# Nanobody swaps against an OmpR/PhoB-type domain

The starting design is a nanobody modelled against an OmpR/PhoB-type DNA-binding domain containing protein.

Target sequence: MNSLEKLGLEVCAYTLLGSRTQAASLMALLNANGRIVGWETVAQAKAWKMETVTDVPQNAAKVRVCLLRESMADVGIGGLIQTHEGIGYSLPEPGRTSVIERLMEELS

Starting nanobody: QVKLEESGGGSVQTGGSLRLTCAASGRTSRSEVMGWFRQAPGKEREFVSGINWGGDYTGYADSVKGRFTISRDNAKNTVDLQMNSLKPEDTAIYYCAALNFVKEGGKNKMKLYWGQGTQVTVSS

Here is the predicted structure of the unmutated complex.
């Protein structure tokens, strides 16, 4: 996906989830293509308008992912994010494709 | 189809300001994301700024944060880029872009539209 297409998905995520923070965290997972995203990267993920945050503690990632999982479940795409204890999080296939399809449906 | 037309380009000195306008037209008046890209000679086209339909979700490349402001007027179907504190490295062709979500053949797709570009030149 090119830069404009990634922004388009991020706008879908913002519209669907109602949170800049959750949209940013979800996009970090989607852009990793199923690979593990380190907890620091998840904790520091930023939306277009969010201020840069420095020195974020590890529990911030846990809180962000907990809230993201809740919001995703509320819209029918729950249970798809995997925890890799001490390392980070992933959104592997086929869940990744399901999330992208749900996002694009929101603004179609 | 969406058609995009840029205006407001030109030449200014370092420290100057310009305001670019992109007018969108066509049967579909709503573009879920609109934005600006730029291409300097010998470089790849790069993201500058973007805005959602509601105007409450905006983004900027790090190189322009604090200097550029994106806005849109949905009644006029326009998107503006206010460019302040211009530097020679901002010299480029600026392209308006729009992204719509459509269904084709039962699948959801992103359709991208580009303007023709407008030249911005910032002299020392």
């Amino acid at each position: 996906m090119n830069s404009l297409e990634k922004l388009g998905l991020e706008v879908c995520a913002y519209t669907l989830l109602g949170s800049r923070t959750q949209a940013a965290s979800l996009m970090a997972l989607l852009n990793a293509n199923g690979r593990i995203v380190g907890w620091e990267t998840v904790a520091q993920a930023k939306a277009w308008k969010m201020e840069t945050v420095t020195d974020v503690p590890q529990n911030a990632a846990k809180v962000r992912v907990c809230l993201l999982r809740e919001s995703m479940a509320d819209v029918g795409i729950g249970g798809l994010i995997q925890t890799h204890e001490g390392i980070g999080y992933s959104l592997p296939e086929p869940g990744r494709t399901s999330v992208i399809e749900r996002l694009m449906e929101e603004l179609s | 189809q969406v058609k995009l037309e840029e205006s407001g380009g030109g030449s200014v000195q370092t420290g100057g300001s310009l305001r670019l306008t992109c007018a969108a037209s066509g049967r579909t008046s709503r573009s879920e994301v609109m934005g600006w890209f730029r291409q300097a000679p010998g470089k790849e086209r790069e993201f500058v700024s973007g805005i959602n339909w509601g105007g409450d979700y905006t983004g900027y490349a790090d190189s322009v944060k604090g200097r550029f402001t994106i806005s849109r007027d949905n009644a006029k179907n326009t998107v503006d880029l206010q460019m302040n504190s211009l530097k020679p490295e901002d010299t480029a062709i600026y392209y308006c872009a729009a992204l719509n979500f459509v269904k084709e053949g039962g699948k959801n797709k992103m359709k991208l539209y580009w303007g023709q570009g407008t030249q911005v030149t910032v002299s020392s």

Numbering runs sequentially along each chain, without an antibody scheme. The nanobody lies across helices from both ends of the target sequence. Its CDR1 and CDR2 loops reach target Val11, its framework covers target Leu4 and Leu7, and its CDR3 loop spans target Gly8 and Leu107. All structures and outcomes here are computed predictions, with no experiment to confirm them.

## 1. Gly59Lys + Asn108Tyr

Predicted affinity rises with Gly59Lys + Asn108Tyr, and this design becomes the baseline. In CDR2, Lys59 forms a salt bridge with target Glu10, which glycine cannot do. In CDR3, Tyr108 trades hydrogen bonds to target Glu105 and Ser108 for packing against them. Either change could supply the gain.

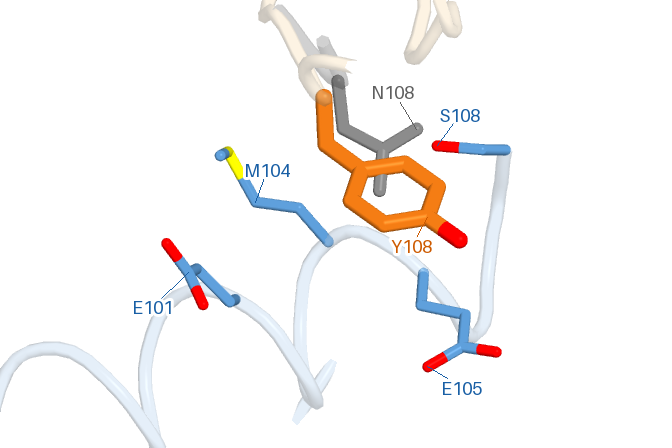
Asn108Tyr, with the old side chain gray, the new one orange, and target Glu101, Met104, Glu105 and Ser108 blue. These views use one predicted model apiece and draw its polar contacts as dashes; the text counts only contacts that most of the models share.

## 2. Asp56Ile + Ala98Val

Asp56Ile + Ala98Val scores far below the baseline. CDR2 Asp56 hydrogen-bonds to target Tyr14 and Arg20, whereas isoleucine only grazes the arginine. Val98 in CDR3 finds no steady partner. The lost polar contacts may account for the drop, though a bulkier residue at the base of CDR3 could also shift that loop.

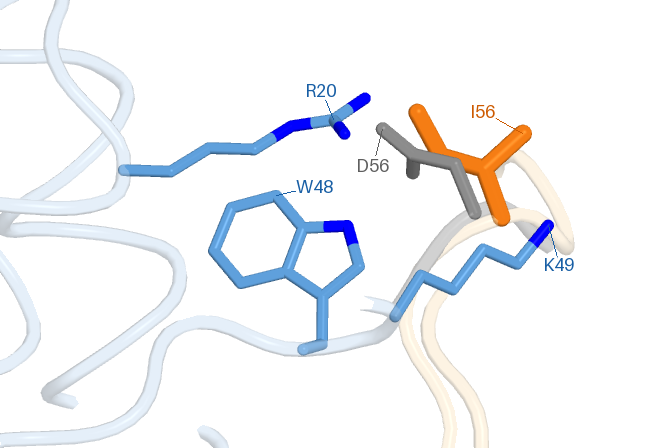
Asp56Ile near target Arg20, Trp48 and Lys49, with the old binder overlaid on the new pose.

## 3. Val33Thr + Asn52Lys

Val33Thr + Asn52Lys is predicted to weaken binding greatly. CDR1 position 33 leaves target Leu7 and Val11 for Leu4, while CDR2 position 52 stays against target Val11. This greasy patch probably offers little to repay the cost of stripping water from a hydroxyl or a charge.

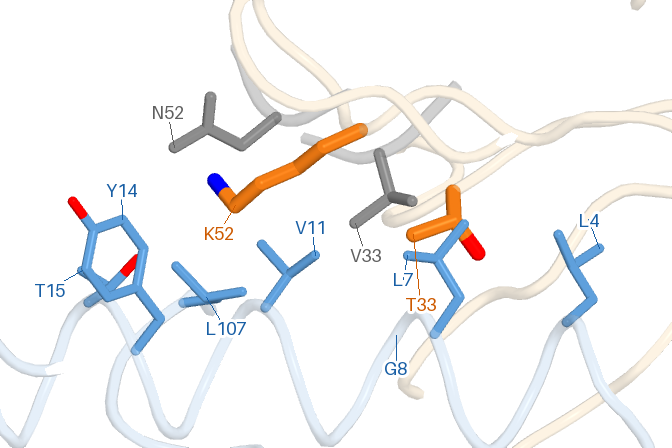
Val33Thr + Asn52Lys among target Leu4, Leu7, Val11 and Tyr14.

## 4. Leu99Gly + Phe101Ile

With Leu99Gly + Phe101Ile, predicted affinity falls sharply. Both CDR3 side chains shrink. Gly99 gives up leucine's packing on target Leu4 and Gly8, and Ile101 misses target Gly8, Cys12 and Leu107, which the ring reaches. The loop likely fills the space between the helices less well.

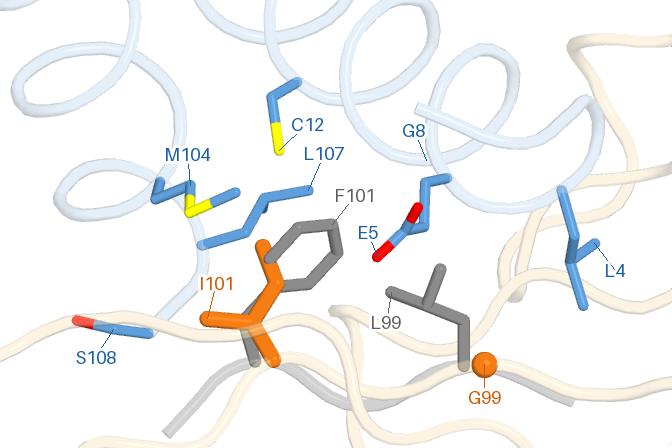
Leu99Gly + Phe101Ile with target Leu4, Gly8, Cys12, Met104 and Leu107.

## 5. Tyr57Ile + Lys59Gly

Tyr57Ile + Lys59Gly scores about level with the baseline, which stays in place. CDR2 loses both its hydrogen bond and its salt bridge to target Glu10, but Ile57 still rests on target Val11 and Tyr14 and adds Trp48. Those polar links appear dispensable, or else new packing offsets their loss.

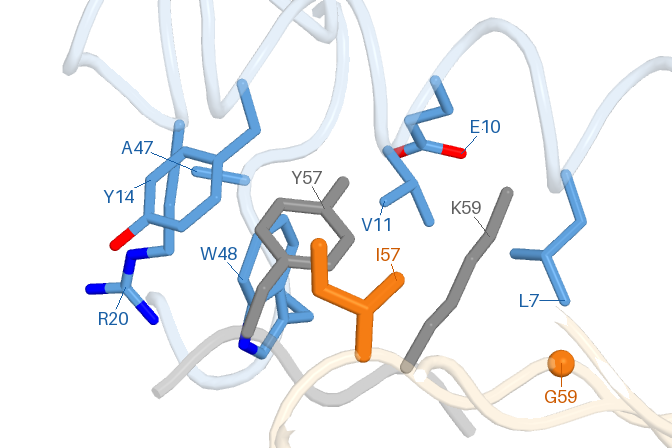
Tyr57Ile + Lys59Gly beside target Glu10, Val11, Tyr14 and Trp48.

## 6. Tyr57Arg + Tyr108Asp

Predicted affinity is essentially unchanged by Tyr57Arg + Tyr108Asp, and the pair is not kept. Arg57 replaces the hydrogen bond to target Glu10 with a salt bridge. Asp108 retains tyrosine's packing partners but brings negative charge near target Glu105. The attraction and repulsion may cancel.

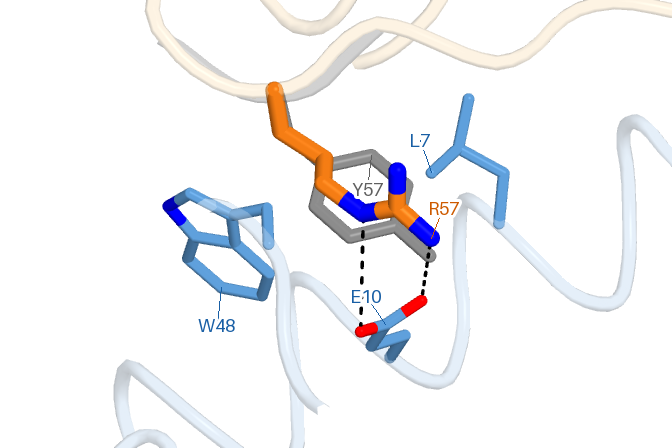
Tyr57Arg near target Leu7, Glu10 and Trp48, with the old binder overlaid on the new pose.

## 7. Glu32Pro + Phe101Arg

The Glu32Pro + Phe101Arg design is predicted to bind more weakly. Pro32 in CDR1 keeps contact with target Leu107. Arg101 hydrogen-bonds to the target backbone at Met104, Glu105 and Leu107 but leaves Gly8 and Cyp12, suggesting that these bonds are a poor exchange for a ring spanning both helices.

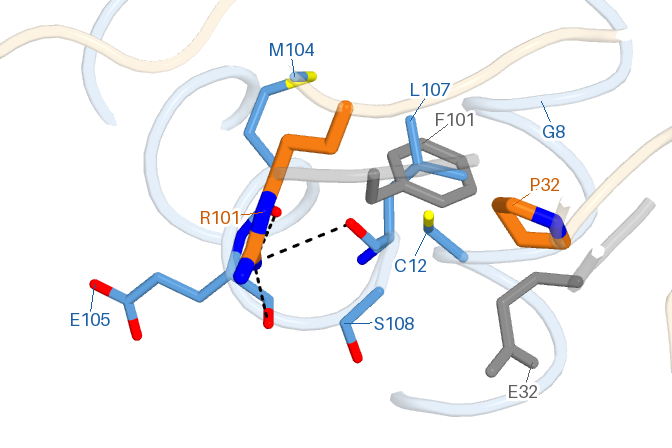
Glu32Pro + Phe101Arg with target Gly8, Cys12, Met104, Glu105 and Leu107.

## 8. Lys59Gln + Leu99Lys

Lys59Gln + Leu99Lys is far inferior by the score. The model cannot place this binder reliably, so its contacts are unknown. Glutamine removes the charge that pairs with target Glu10, and lysine adds one where Leu99 meets target Leu4 and Gly8. Since trial 5 tolerates losing Lys59, position 99 is the likelier cause.

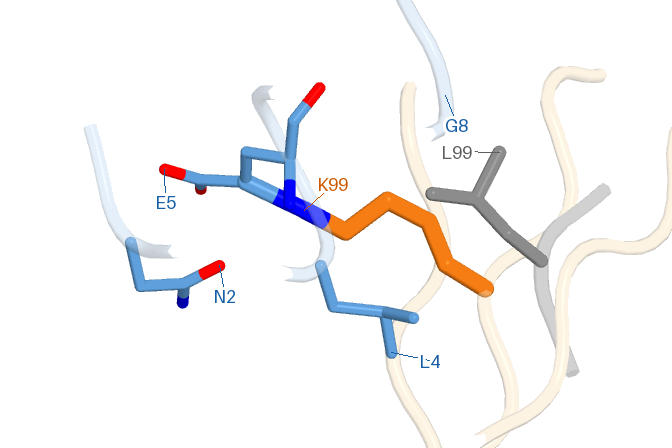
Leu99Lys with target Asn2, Leu4, Glu5 and Gly8.

## 9. Tyr108Asn + Lys109Leu

Predicted affinity falls with Tyr108Asn + Lys109Leu. Asn108 regains its hydrogen bonds to target Glu105 and Ser108, while its CDR3 neighbor only brushes target Met104 as either lysine or leucine. This fits a preference for tyrosine over asparagine, although losing the lysine may also matter.

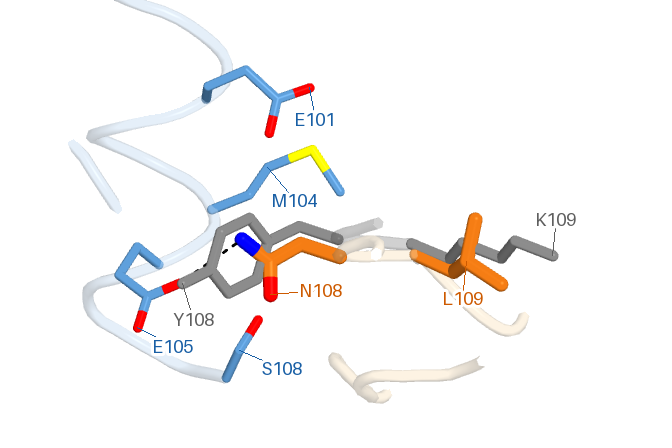
Tyr108Asn + Lys109Leu beside target Met104, Glu105 and Ser108.

## 10. Ala97Trp + Phe101Met

Ala97Trp + Phe101Met scores below the baseline. In CDR3, Trp97 extends its contact from target Leu4 to Leu7, and Met101 keeps the ring's partners except target Met104. Binder Lys59 also loses its salt bridge. Tryptophan's bulk may shift the pose, or flexible methionine may fit less snugly.

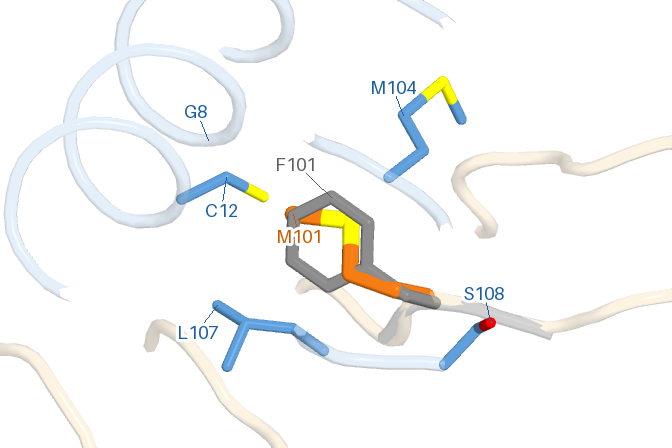
Phe101Met among target Gly8, Cys12, Met104, Leu107 and Ser108.

## 11. Gly54Ala + Tyr57Phe

Gly54Ala + Tyr57Phe is predicted to strengthen binding and joins the baseline. Phe57 lacks the hydroxyl that bonds to target Glu10 and leaves target Arg20 and Ala47, yet still lies against Glu10, Val11 and Tyr14. Binder position 54 has no steady contact before or after. The contacts do not explain the gain; alanine might stiffen CDR2.

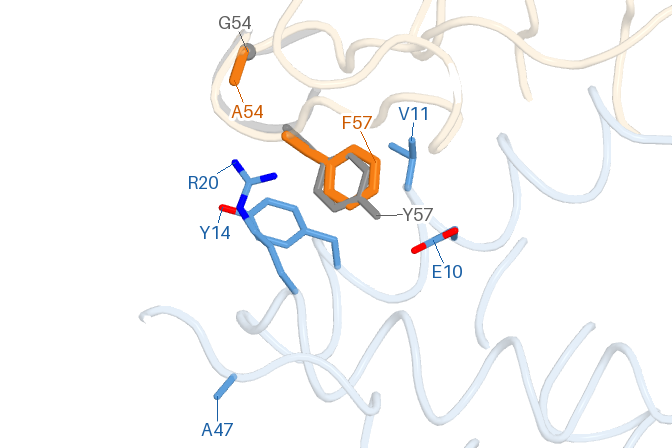
Gly54Ala + Tyr57Phe with target Glu10, Val11, Tyr14 and Arg20.

## 12. Phe101His + Lys109His

Phe101His + Lys109His brings a large fall in predicted affinity. His101 loses target Gly8 and Ser108, while His109, like lysine, hardly reaches target Met104. The smaller, more polar ring at 101 probably suits this largely nonpolar site poorly.

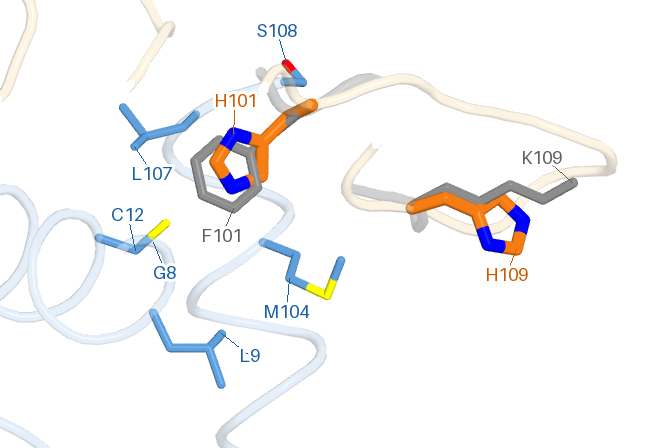
Phe101His + Lys109His near target Gly8, Cys12, Met104 and Leu107.

## 13. Phe57Glu + Leu99Ile

The Phe57Glu + Leu99Ile design scores far below the baseline. No dependable pose emerges. Glutamate could be repelled by target Glu10, against which Phe57 sits, and isoleucine's branch near the backbone could disturb the fit at target Leu4 and Gly8.

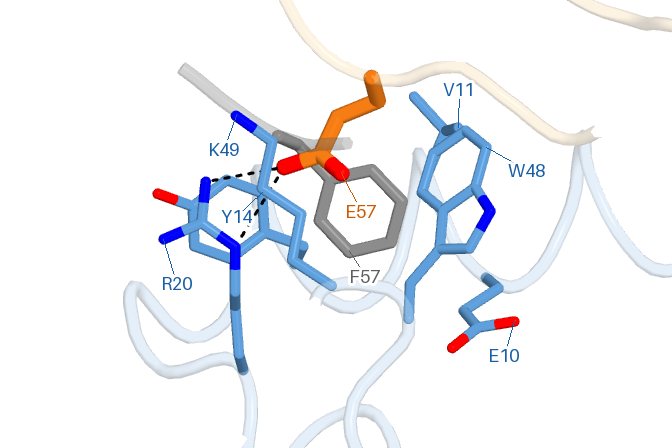
Phe57Glu with target Glu10, Val11, Tyr14 and Arg20.

## 14. Met34Tyr + Ala98His

Met34Tyr + Ala98His is inferior by the score. Before and after, these CDR1 and CDR3 positions only skim target Leu7 and Leu4, respectively. Their contacts offer no explanation, though larger side chains might strain the nanobody's own packing.

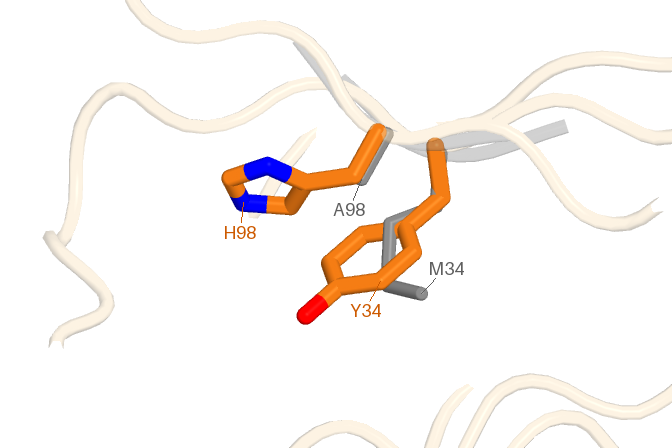
Met34Tyr + Ala98His, with no target residue near enough to draw.

## 15. Asp56Asn + Leu112Glu

With Asp56Asn + Leu112Glu, the nanobody is predicted to bind more tightly, and both swaps enter the baseline. Asn56 keeps a backbone hydrogen bond with target Arg20 but lets go of Tyr14. Glu112 in CDR3 stays on target Leu4 and gains a hydrogen bond to target Asn2. That bond may outweigh repulsion from nearby target Glu5, though neither swap is tested alone.

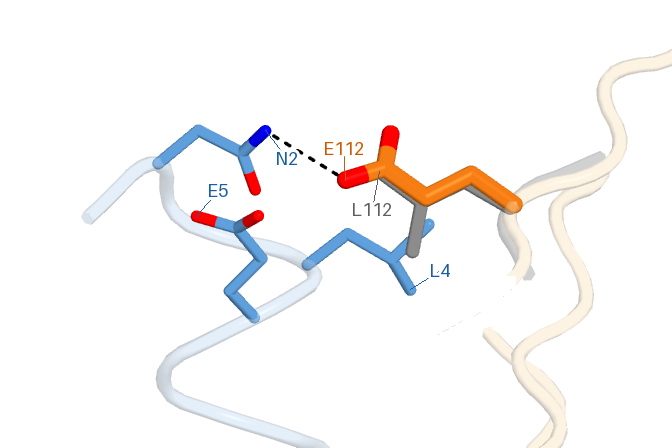
Leu112Glu beside target Asn2, Leu4 and Glu5.

## 16. Leu99Phe + Tyr108Leu

Leu99Phe + Tyr108Leu is predicted to weaken binding greatly. Phe99 reaches target Glu5 and Gly8 as well as Leu4, while binder Phe101 loses target Gly8. Leu108 keeps tyrosine's partners. The added ring may crowd Phe101, but the swap at 108 could contribute too.

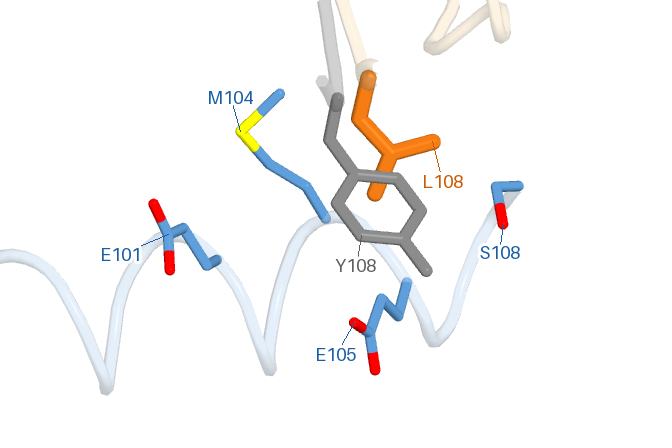
Tyr108Leu with target Glu101, Met104, Glu105 and Ser108.

## The final design and what this target wants

The best design comes from trial 15 and carries Gly54Ala + Asp56Asn + Tyr57Phe + Gly59Lys + Asn108Tyr + Leu112Glu. It scores far above the start, with a confidently predicted interface.

Final nanobody: QVKLEESGGGSVQTGGSLRLTCAASGRTSRSEVMGWFRQAPGKEREFVSGINWAGNFTKYADSVKGRFTISRDNAKNTVDLQMNSLKPEDTAIYYCAALNFVKEGGKYKMKEYWGQGTQVTVSS

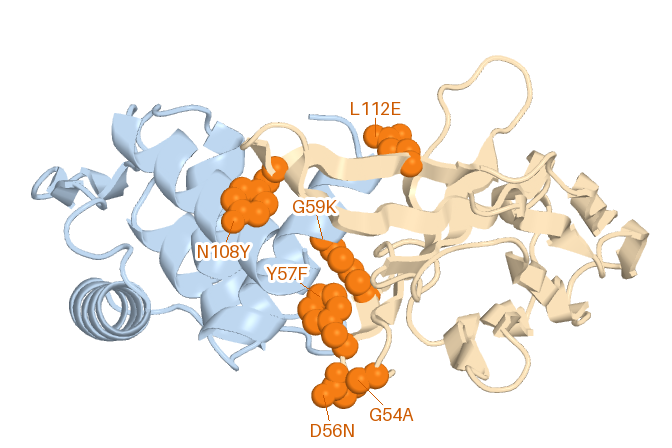
The final complex, with the target pale blue, the binder pale orange and side chains changed from the start as orange spheres.

The predictions favor a closely fitted nonpolar center, although paired swaps make each positional preference an inference. Binder Leu99 covers target Leu4, and binder Phe101 spans target Gly8, Cys12, Met104 and Leu107. Every pair that replaces either scores lower. Binder Val33, Phe37 and Phe47 extend this surface over target Leu4, Leu7 and Val11.

The rim allows more variety. The favored design places Phe57 against target Val11 and Tyr14, Lys59 by target Glu10, and Tyr108 on target Met104, though some alternatives at these positions score about level. Polar Asn56 and Glu112 hydrogen-bond to target Arg20 and Asn2, respectively.

The predictions argue against adding charge or polarity to the center, resizing Leu99, placing an acid at binder position 57, or enlarging binder positions 34 and 98. Extra hydrogen bonds alone are an unreliable guide, so preserving the nonpolar fit comes first.